Biochemist: An arginine juts from a helix of our target, a YCII-related domain-containing protein from Streptomyces spiralis, and a nanobody sits against it. Both chains are numbered sequentially.

Target: MWYLVELEYIPDKFAPVRPDHRNYLVGLTREGKLGFAGRFDDDSGGVFLYGPGTEQELQTLMDNDPYILEGVVARRTVRPFVPGVAFGLLPEDHYE

Starting nanobody: EVQLVESGGGLVQAGGSLRLSCVASGIFELEHPDAWYRQPPGNERDWVATIGPDFTYFADSVKGRFTVSRDNAKNTLYLQMNSLEPEDTATYYCWDDDMGIWGQGTLVTVSS

A model of the two together, with the target as the first chain:
Amino acid sequence: MWYLVELEYIPDKFAPVRPDHRNYLVGLTREGKLGFAGRFDDDSGGVFLYGPGTEQELQTLMDNDPYILEGVVARRTVRPFVPGVAFGLLPEDHYE
Amino acid sequence: EVQLVESGGGLVQAGGSLRLSCVASGIFELEHPDAWYRQPPGNERDWVATIGPDFTYFADSVKGRFTVSRDNAKNTLYLQMNSLEPEDTATYYCWDDDMGIWGQGTLVTVSS
Repeated sequence: MWYLVELEYIPDKFAPVRPDHRNYLVGLTREGKLGFAGRFDDDSGGVFLYGPGTEQELQTLMDNDPYILEGVVARRTVRPFVPGVAFGLLPEDHYE
Repeated sequence: EVQLVESGGGLVQAGGSLRLSCVASGIFELEHPDAWYRQPPGNERDWVATIGPDFTYFADSVKGRFTVSRDNAKNTLYLQMNSLEPEDTATYYCWDDDMGIWGQGTLVTVSS
């Protein structure tokens, strides 16, 4: 199963954690556990496609996110998701 | 390749001021560094300041003494450091969150 997650950030708490959060997500993408992640252009939150995996694996992956660990997240929504169409969002060398 | 280059570091006496610059260069003209970090000798890297579209945030240890600004036309991030203290001695790094890259760092030494 895939899960679409939206996070809302506490305005004064995300900034110091952002590099660690980004590095965690890059690692998950390389492990095939995250389909994409991004942030809103006003820095208010982000959207994440976790999977494929179990709901238990999802909870473990979210609980280890530096944003979750450091109390950055004000609100979280989680929805089971069926991926349809996807293209490369970023150049392959963006992560190198 | 996008690169971040910090400059403006040096030796300064306590109570003095320095202005750091971080210039972004490379393929993406609209890429802008958005944060400053510092690594004191023998310690971990600490967050200093972040600038965004409608906000600036600072670590408590530098509030009121440091300001951050950006010149988007020059792809340059600035850190104005006033009322410097020996505890501000560190290598200062800029961060670009869009690219996930660090600069090479510039050393600031504050003598008592």

Structural biologist: That arginine is target R18, salt-bridged to binder D34 and D97. Every structure here is modelled, and every outcome is a prediction from a computed score. Each mutant is built on and compared with the baseline, the best design so far, which changes only when I say so.

Biochemist: What about F to N at position 55, F to Y at 58 and G to A at 100?

Structural biologist: Predicted affinity falls steeply, and no reliable complex emerges. In the baseline, CDR2's F55 rests against target F14 and D43, while the other two contribute little contact. Losing that ring may matter, but three mutations share the blame.

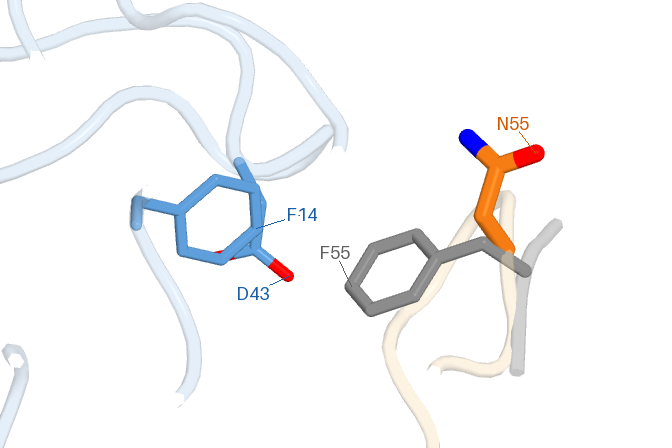
F to N at position 55, overlaid on the baseline pose near target F14 and D43, with the old side chain gray, the new orange and the target blue. Only one of the repeated predictions is pictured each time, with dashes for its possible hydrogen bonds; the text counts only contacts that most of the models share.

Biochemist: And F to L at position 28, F to N at 55 and G to V at 100?

Structural biologist: Far inferior by the score, again without a dependable pose. CDR1's F28 has no stable contact to lose, so suspicion falls on the shared mutation at 55.

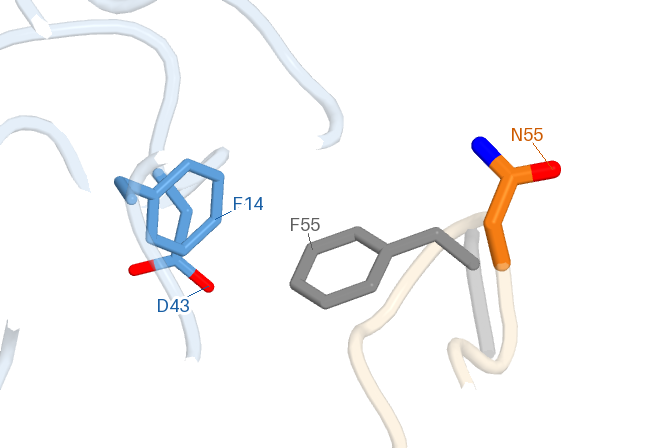
F to N at position 55, overlaid on the baseline pose beside target F14 and D43.

Biochemist: Y to H at position 57, D to E at 97 and M to L at 99?

Structural biologist: Computed binding goes down sharply, leaving the placement uncertain. Binder Y57 normally hydrogen-bonds to target P11's backbone, and CDR3's D97 pairs with target R18 and R39. Glutamate keeps the charge but may reach too far.

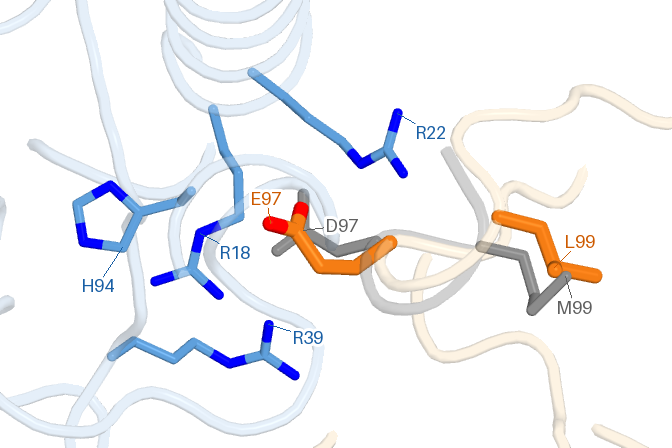
D to E at position 97 and M to L at 99, with target R18, R22 and R39.

Biochemist: M to Y at position 99?

Structural biologist: It is predicted to be tolerated, with essentially no change. Methionine only grazes target R22. Tyrosine leans on target H94 and its backbone hydrogen-bonds to R22, without evident benefit.

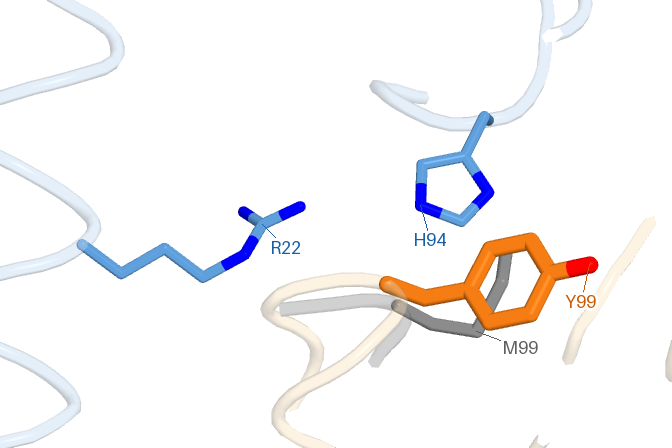
M to Y at position 99, with target R22 and H94.

Biochemist: F to N at position 55, alone?

Structural biologist: Predicted affinity falls heavily, with no credible pose. This mutation suffices for the damage, presumably because a small amide cannot replace the ring against target F14 in this baseline.

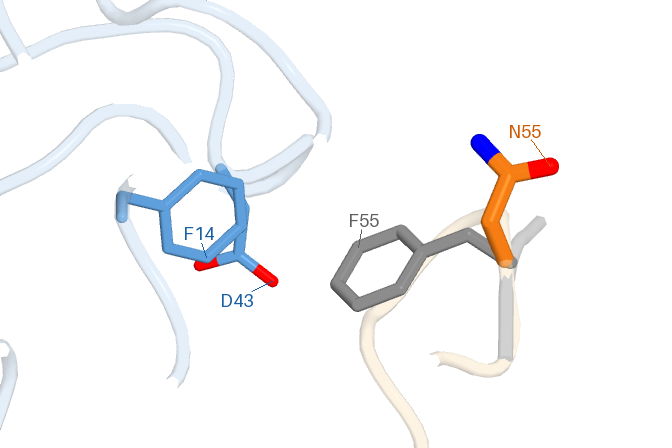
F to N at position 55, superimposed on the baseline pose with target F14 and D43.

Biochemist: W to G at position 95, D to G at 97 and D to S at 98?

Structural biologist: The set is predicted to be severely damaging, and docking becomes unreliable. It strips CDR3 of the tryptophan covering target P19 and R22, and of both carboxylates pairing with target R39.

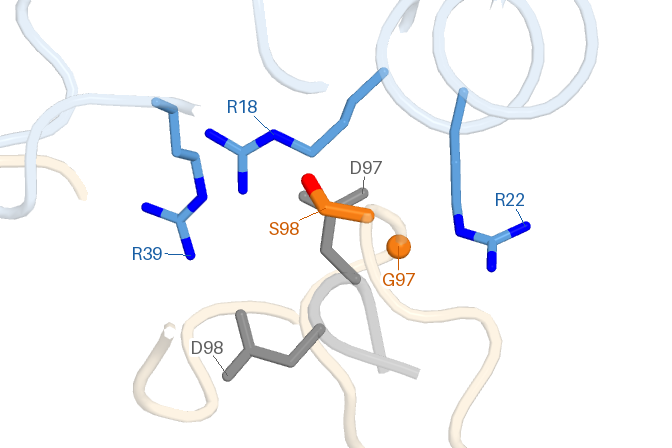
D to G at position 97 and D to S at 98, with target R18, R22 and R39.

Biochemist: P to L at position 33, P to R at 53 and M to Y at 99?

Structural biologist: Predicted affinity rises, and this becomes the baseline. Neither proline makes much contact. Now CDR1's L33 nestles against target F14, R18 and R39, and CDR2's R53 lies along an acidic target loop, salt-bridging D41. Binder Y99 meets target H94, while binder F55 loses its contacts. Since tyrosine alone is neutral, the proline replacements probably drive the gain.

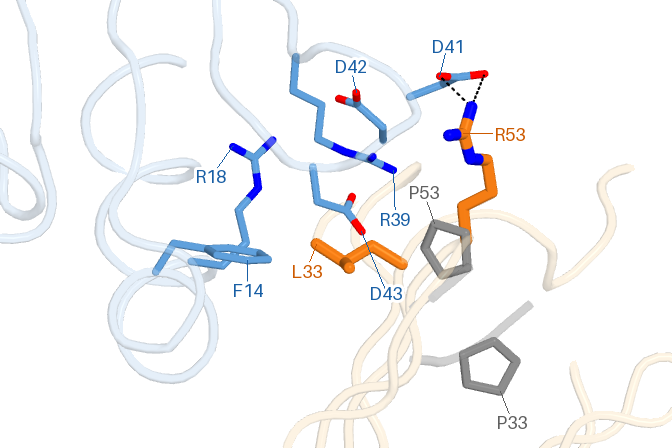
P to R at position 53 and P to L at 33, with target F14, R18, R39 and D41.

Biochemist: Y to K at position 57, W to F at 95 and G to D at 100?

Structural biologist: Computed binding goes far down, with no trustworthy arrangement. The baseline's Y57 covers target F14 and A15, and its W95 spans target R18, P19 and R22. Lysine and a smaller ring may cover these poorly.

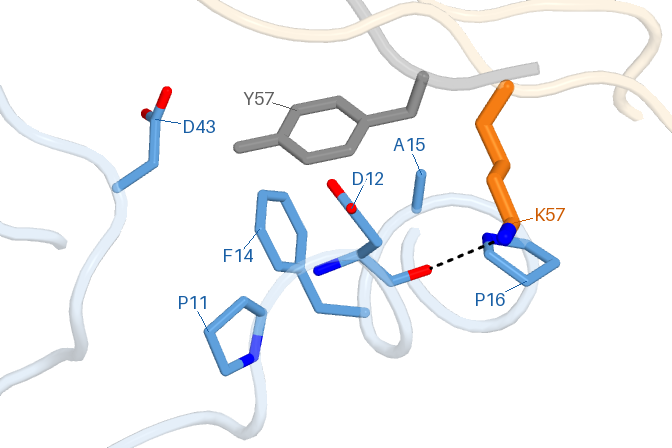
Y to K at position 57, near target F14 and A15.

Biochemist: L to A at position 33, T to S at 50 and R to L at 53?

Structural biologist: Greatly inferior by the score, and the pose is unresolved. The mutations trim the leucine against target F14, shrink the threonine against target A15 and remove the charge facing target D41. Any could contribute.

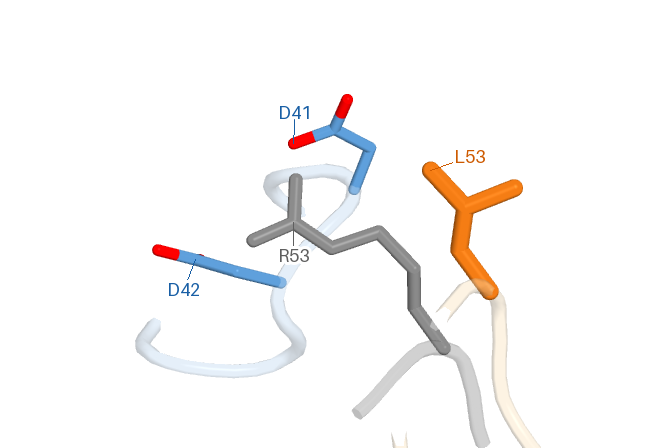
R to L at position 53, with target D41 and D42.

Biochemist: G to V at position 100?

Structural biologist: Predicted affinity falls. Glycine scarcely reaches target R22, whereas valine presses on R22 and N23. Binder D97 gains a salt bridge to R22, but binder D98 loses its backbone hydrogen bond there, so added bulk may shift CDR3 unfavorably.

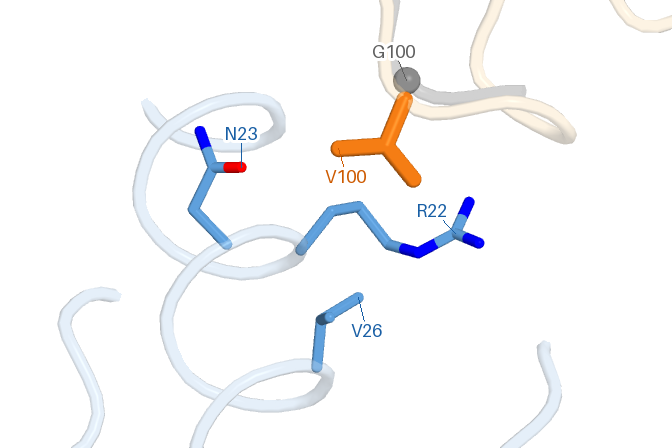
G to V at position 100, with target R22, N23 and V26.

Biochemist: Y to H at position 57?

Structural biologist: That is predicted to be damaging. Histidine merely brushes target D12 and F14, where tyrosine sits firmly on F14 and A15. Binder F55 regains its contacts, apparently without making up for the smaller, more polar ring.

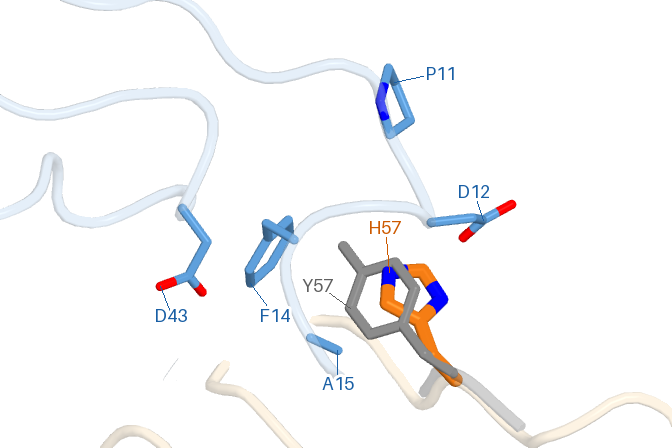
Y to H at position 57, with target D12, F14 and A15.

Biochemist: R to S at position 53?

Structural biologist: Computed binding goes down. Serine hydrogen-bonds to target D41's backbone, and its own backbone to target D43, but the salt bridge with D41 is gone. This acidic loop seems to prefer a long, positive partner.

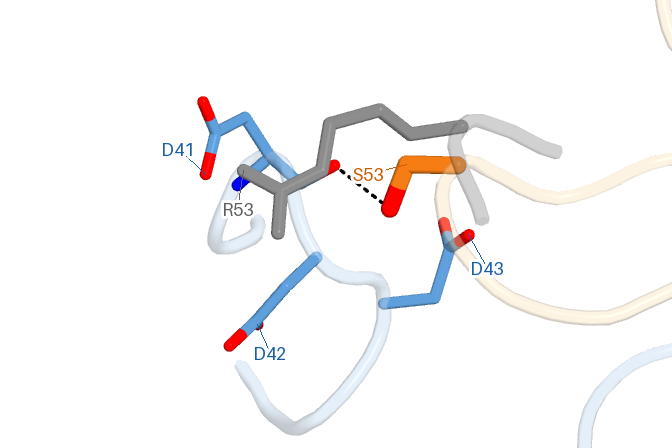
R to S at position 53, with target D41, D42 and D43.

Biochemist: D to G at position 54, Y to F at 57 and D to G at 97?

Structural biologist: Predicted affinity falls drastically, and no pose is convincing. Binder D54 is peripheral and phenylalanine keeps a ring at 57, so I suspect the loss of binder D97's bridges to target R18 and R39.

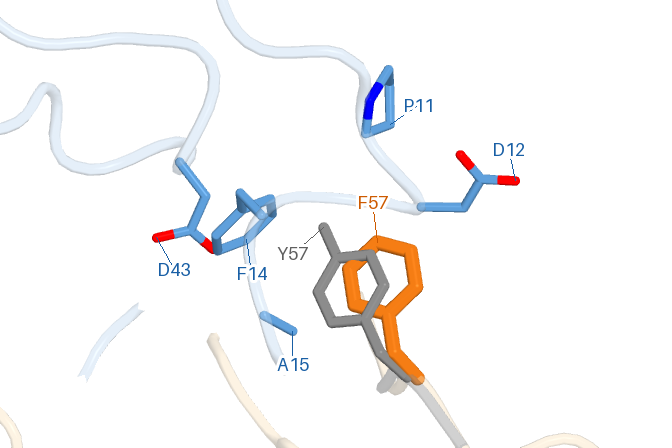
Y to F at position 57, overlaid on the baseline pose near target F14 and A15.

Biochemist: D to E at position 98, Y to L at 99 and G to A at 100?

Structural biologist: Much inferior by the score. Position 98 keeps its backbone hydrogen bond to target R22, but both it and 99 lose touch with target H94. Alanine adds little. These modest changes don't fully explain so large a drop.

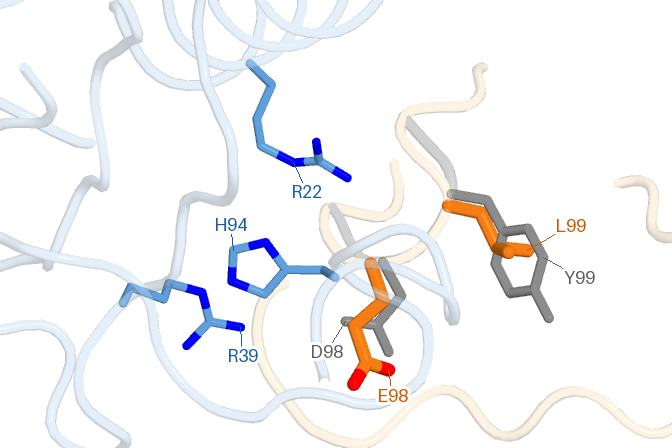
D to E at position 98 and Y to L at 99, with target R22, R39 and H94.

Biochemist: F to N at position 55, on the present baseline?

Structural biologist: Here it is predicted to be advantageous, and we carry it forward. The phenylalanine no longer has a stable contact, and binder L33 touches target F14, plausibly making that ring dispensable. Asparagine just skims target D42 and D43, while binder Y57 gains packing and a hydrogen bond with D43.

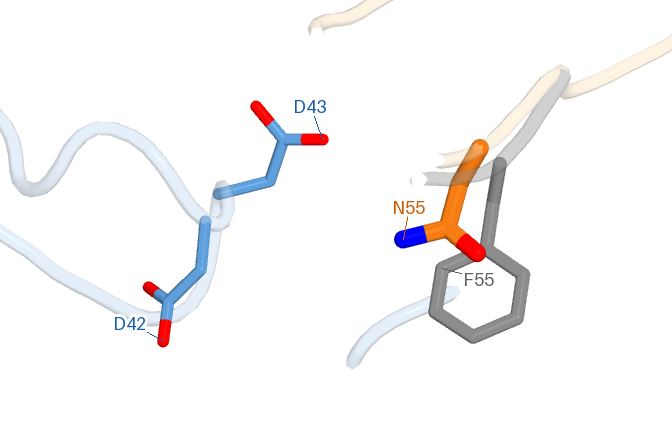
F to N at position 55, with target D42 and D43.

Biochemist: G to S at position 52?

Structural biologist: Computed binding goes down a long way. Serine presses on target D43, which glycine hardly touches. Despite new salt bridges elsewhere, binder L33 leaves target R18 and R39, and binder Y37 loses its hydrogen bond to target P16's backbone. CDR2 may lack room here or need glycine's flexibility.

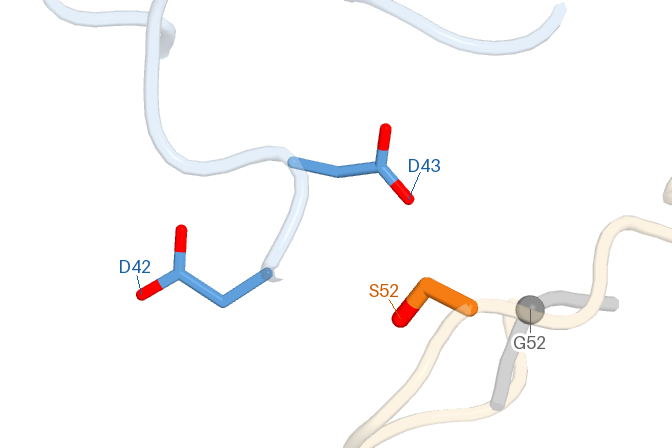
G to S at position 52, with target D42 and D43.

Biochemist: L to W at position 33?

Structural biologist: Inferior by the score. Tryptophan keeps leucine's partners and adds target A15, but binder T50 loses that same alanine. The larger ring may crowd its neighbor out.

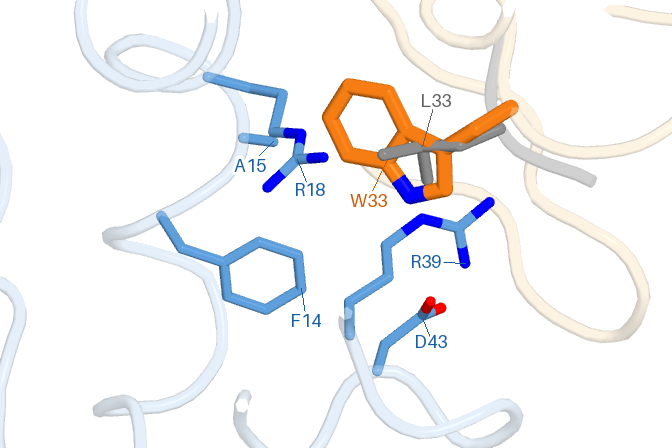
L to W at position 33, with target F14, A15, R18 and R39.

Biochemist: H to G at position 32, D to R at 54 and G to V at 100?

Structural biologist: Together they are predicted to be tolerated, about level with the baseline. Position 32 gives up a faint contact with target R39, the new arginine salt-bridges target D41, and valine meets target R22, N23 and V26. Binder L33 and Y37 lose contacts, so gains and losses may cancel.

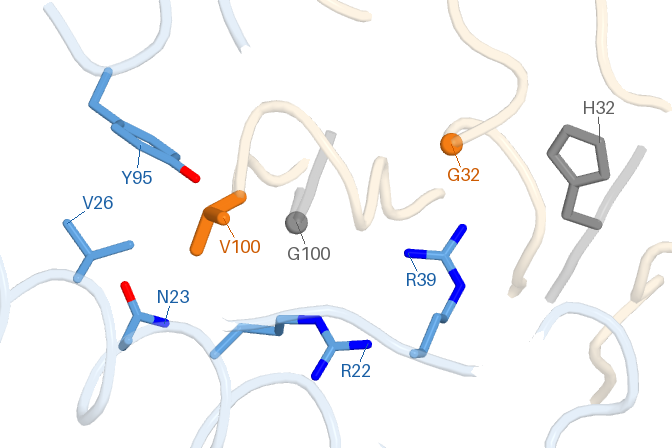
G to V at position 100 and H to G at 32, with target R22, N23, V26 and R39.

Biochemist: H to G at position 32, G to S at 52 and G to V at 100?

Structural biologist: Predicted affinity falls sharply. Valine's contacts and the losses at binder L33 and Y37 match the previous mutant's, so they cannot explain the difference. The extra arginine is absent, and serine, though only grazing target D43, is already costly alone.

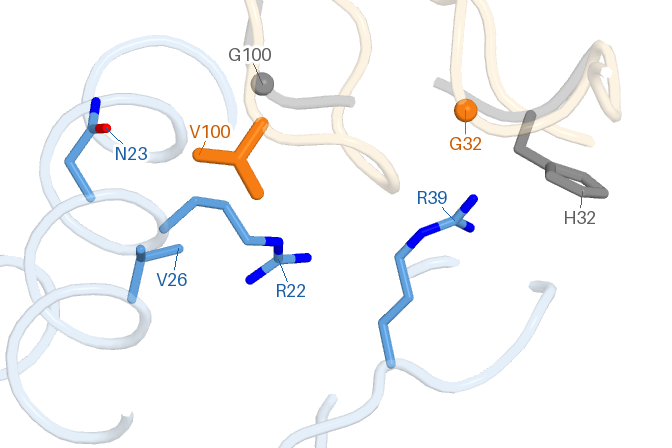
G to V at position 100 and H to G at 32, beside target R22, N23, V26 and R39.

Biochemist: Which design comes out best?

Structural biologist: The one carrying L33, R53, N55 and Y99. It is far superior to the start by the score, though its modelled interface is only moderately certain.

Final nanobody: EVQLVESGGGLVQAGGSLRLSCVASGIFELEHLDAWYRQPPGNERDWVATIGRDNTYFADSVKGRFTVSRDNAKNTLYLQMNSLEPEDTATYYCWDDDYGIWGQGTLVTVSS

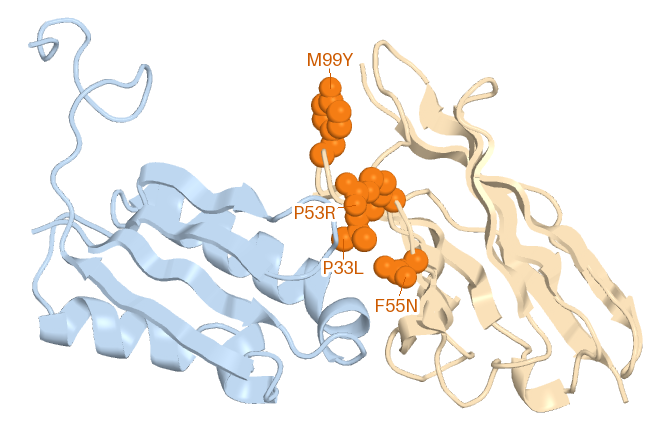
The final complex, with the target pale blue, the binder pale orange and changed side chains as orange spheres.

Biochemist: So what does this target want?

Structural biologist: The predictions favor aromatic cover for its helical face, with binder Y57 on target F14 and A15, and binder W95 and framework Y37, W47 and W102 along target A15 to R22. They favor a medium hydrophobe at binder position 33 and complementary charges: binder D97 against target R18 and R39, and binder R53 against target D41. Asparagine suits binder position 55 only once the surrounding interface has changed. In the binder, they discourage serine at 52, tryptophan at 33, histidine at 57, valine alone at 100, and probably removing CDR3's acidic side chains.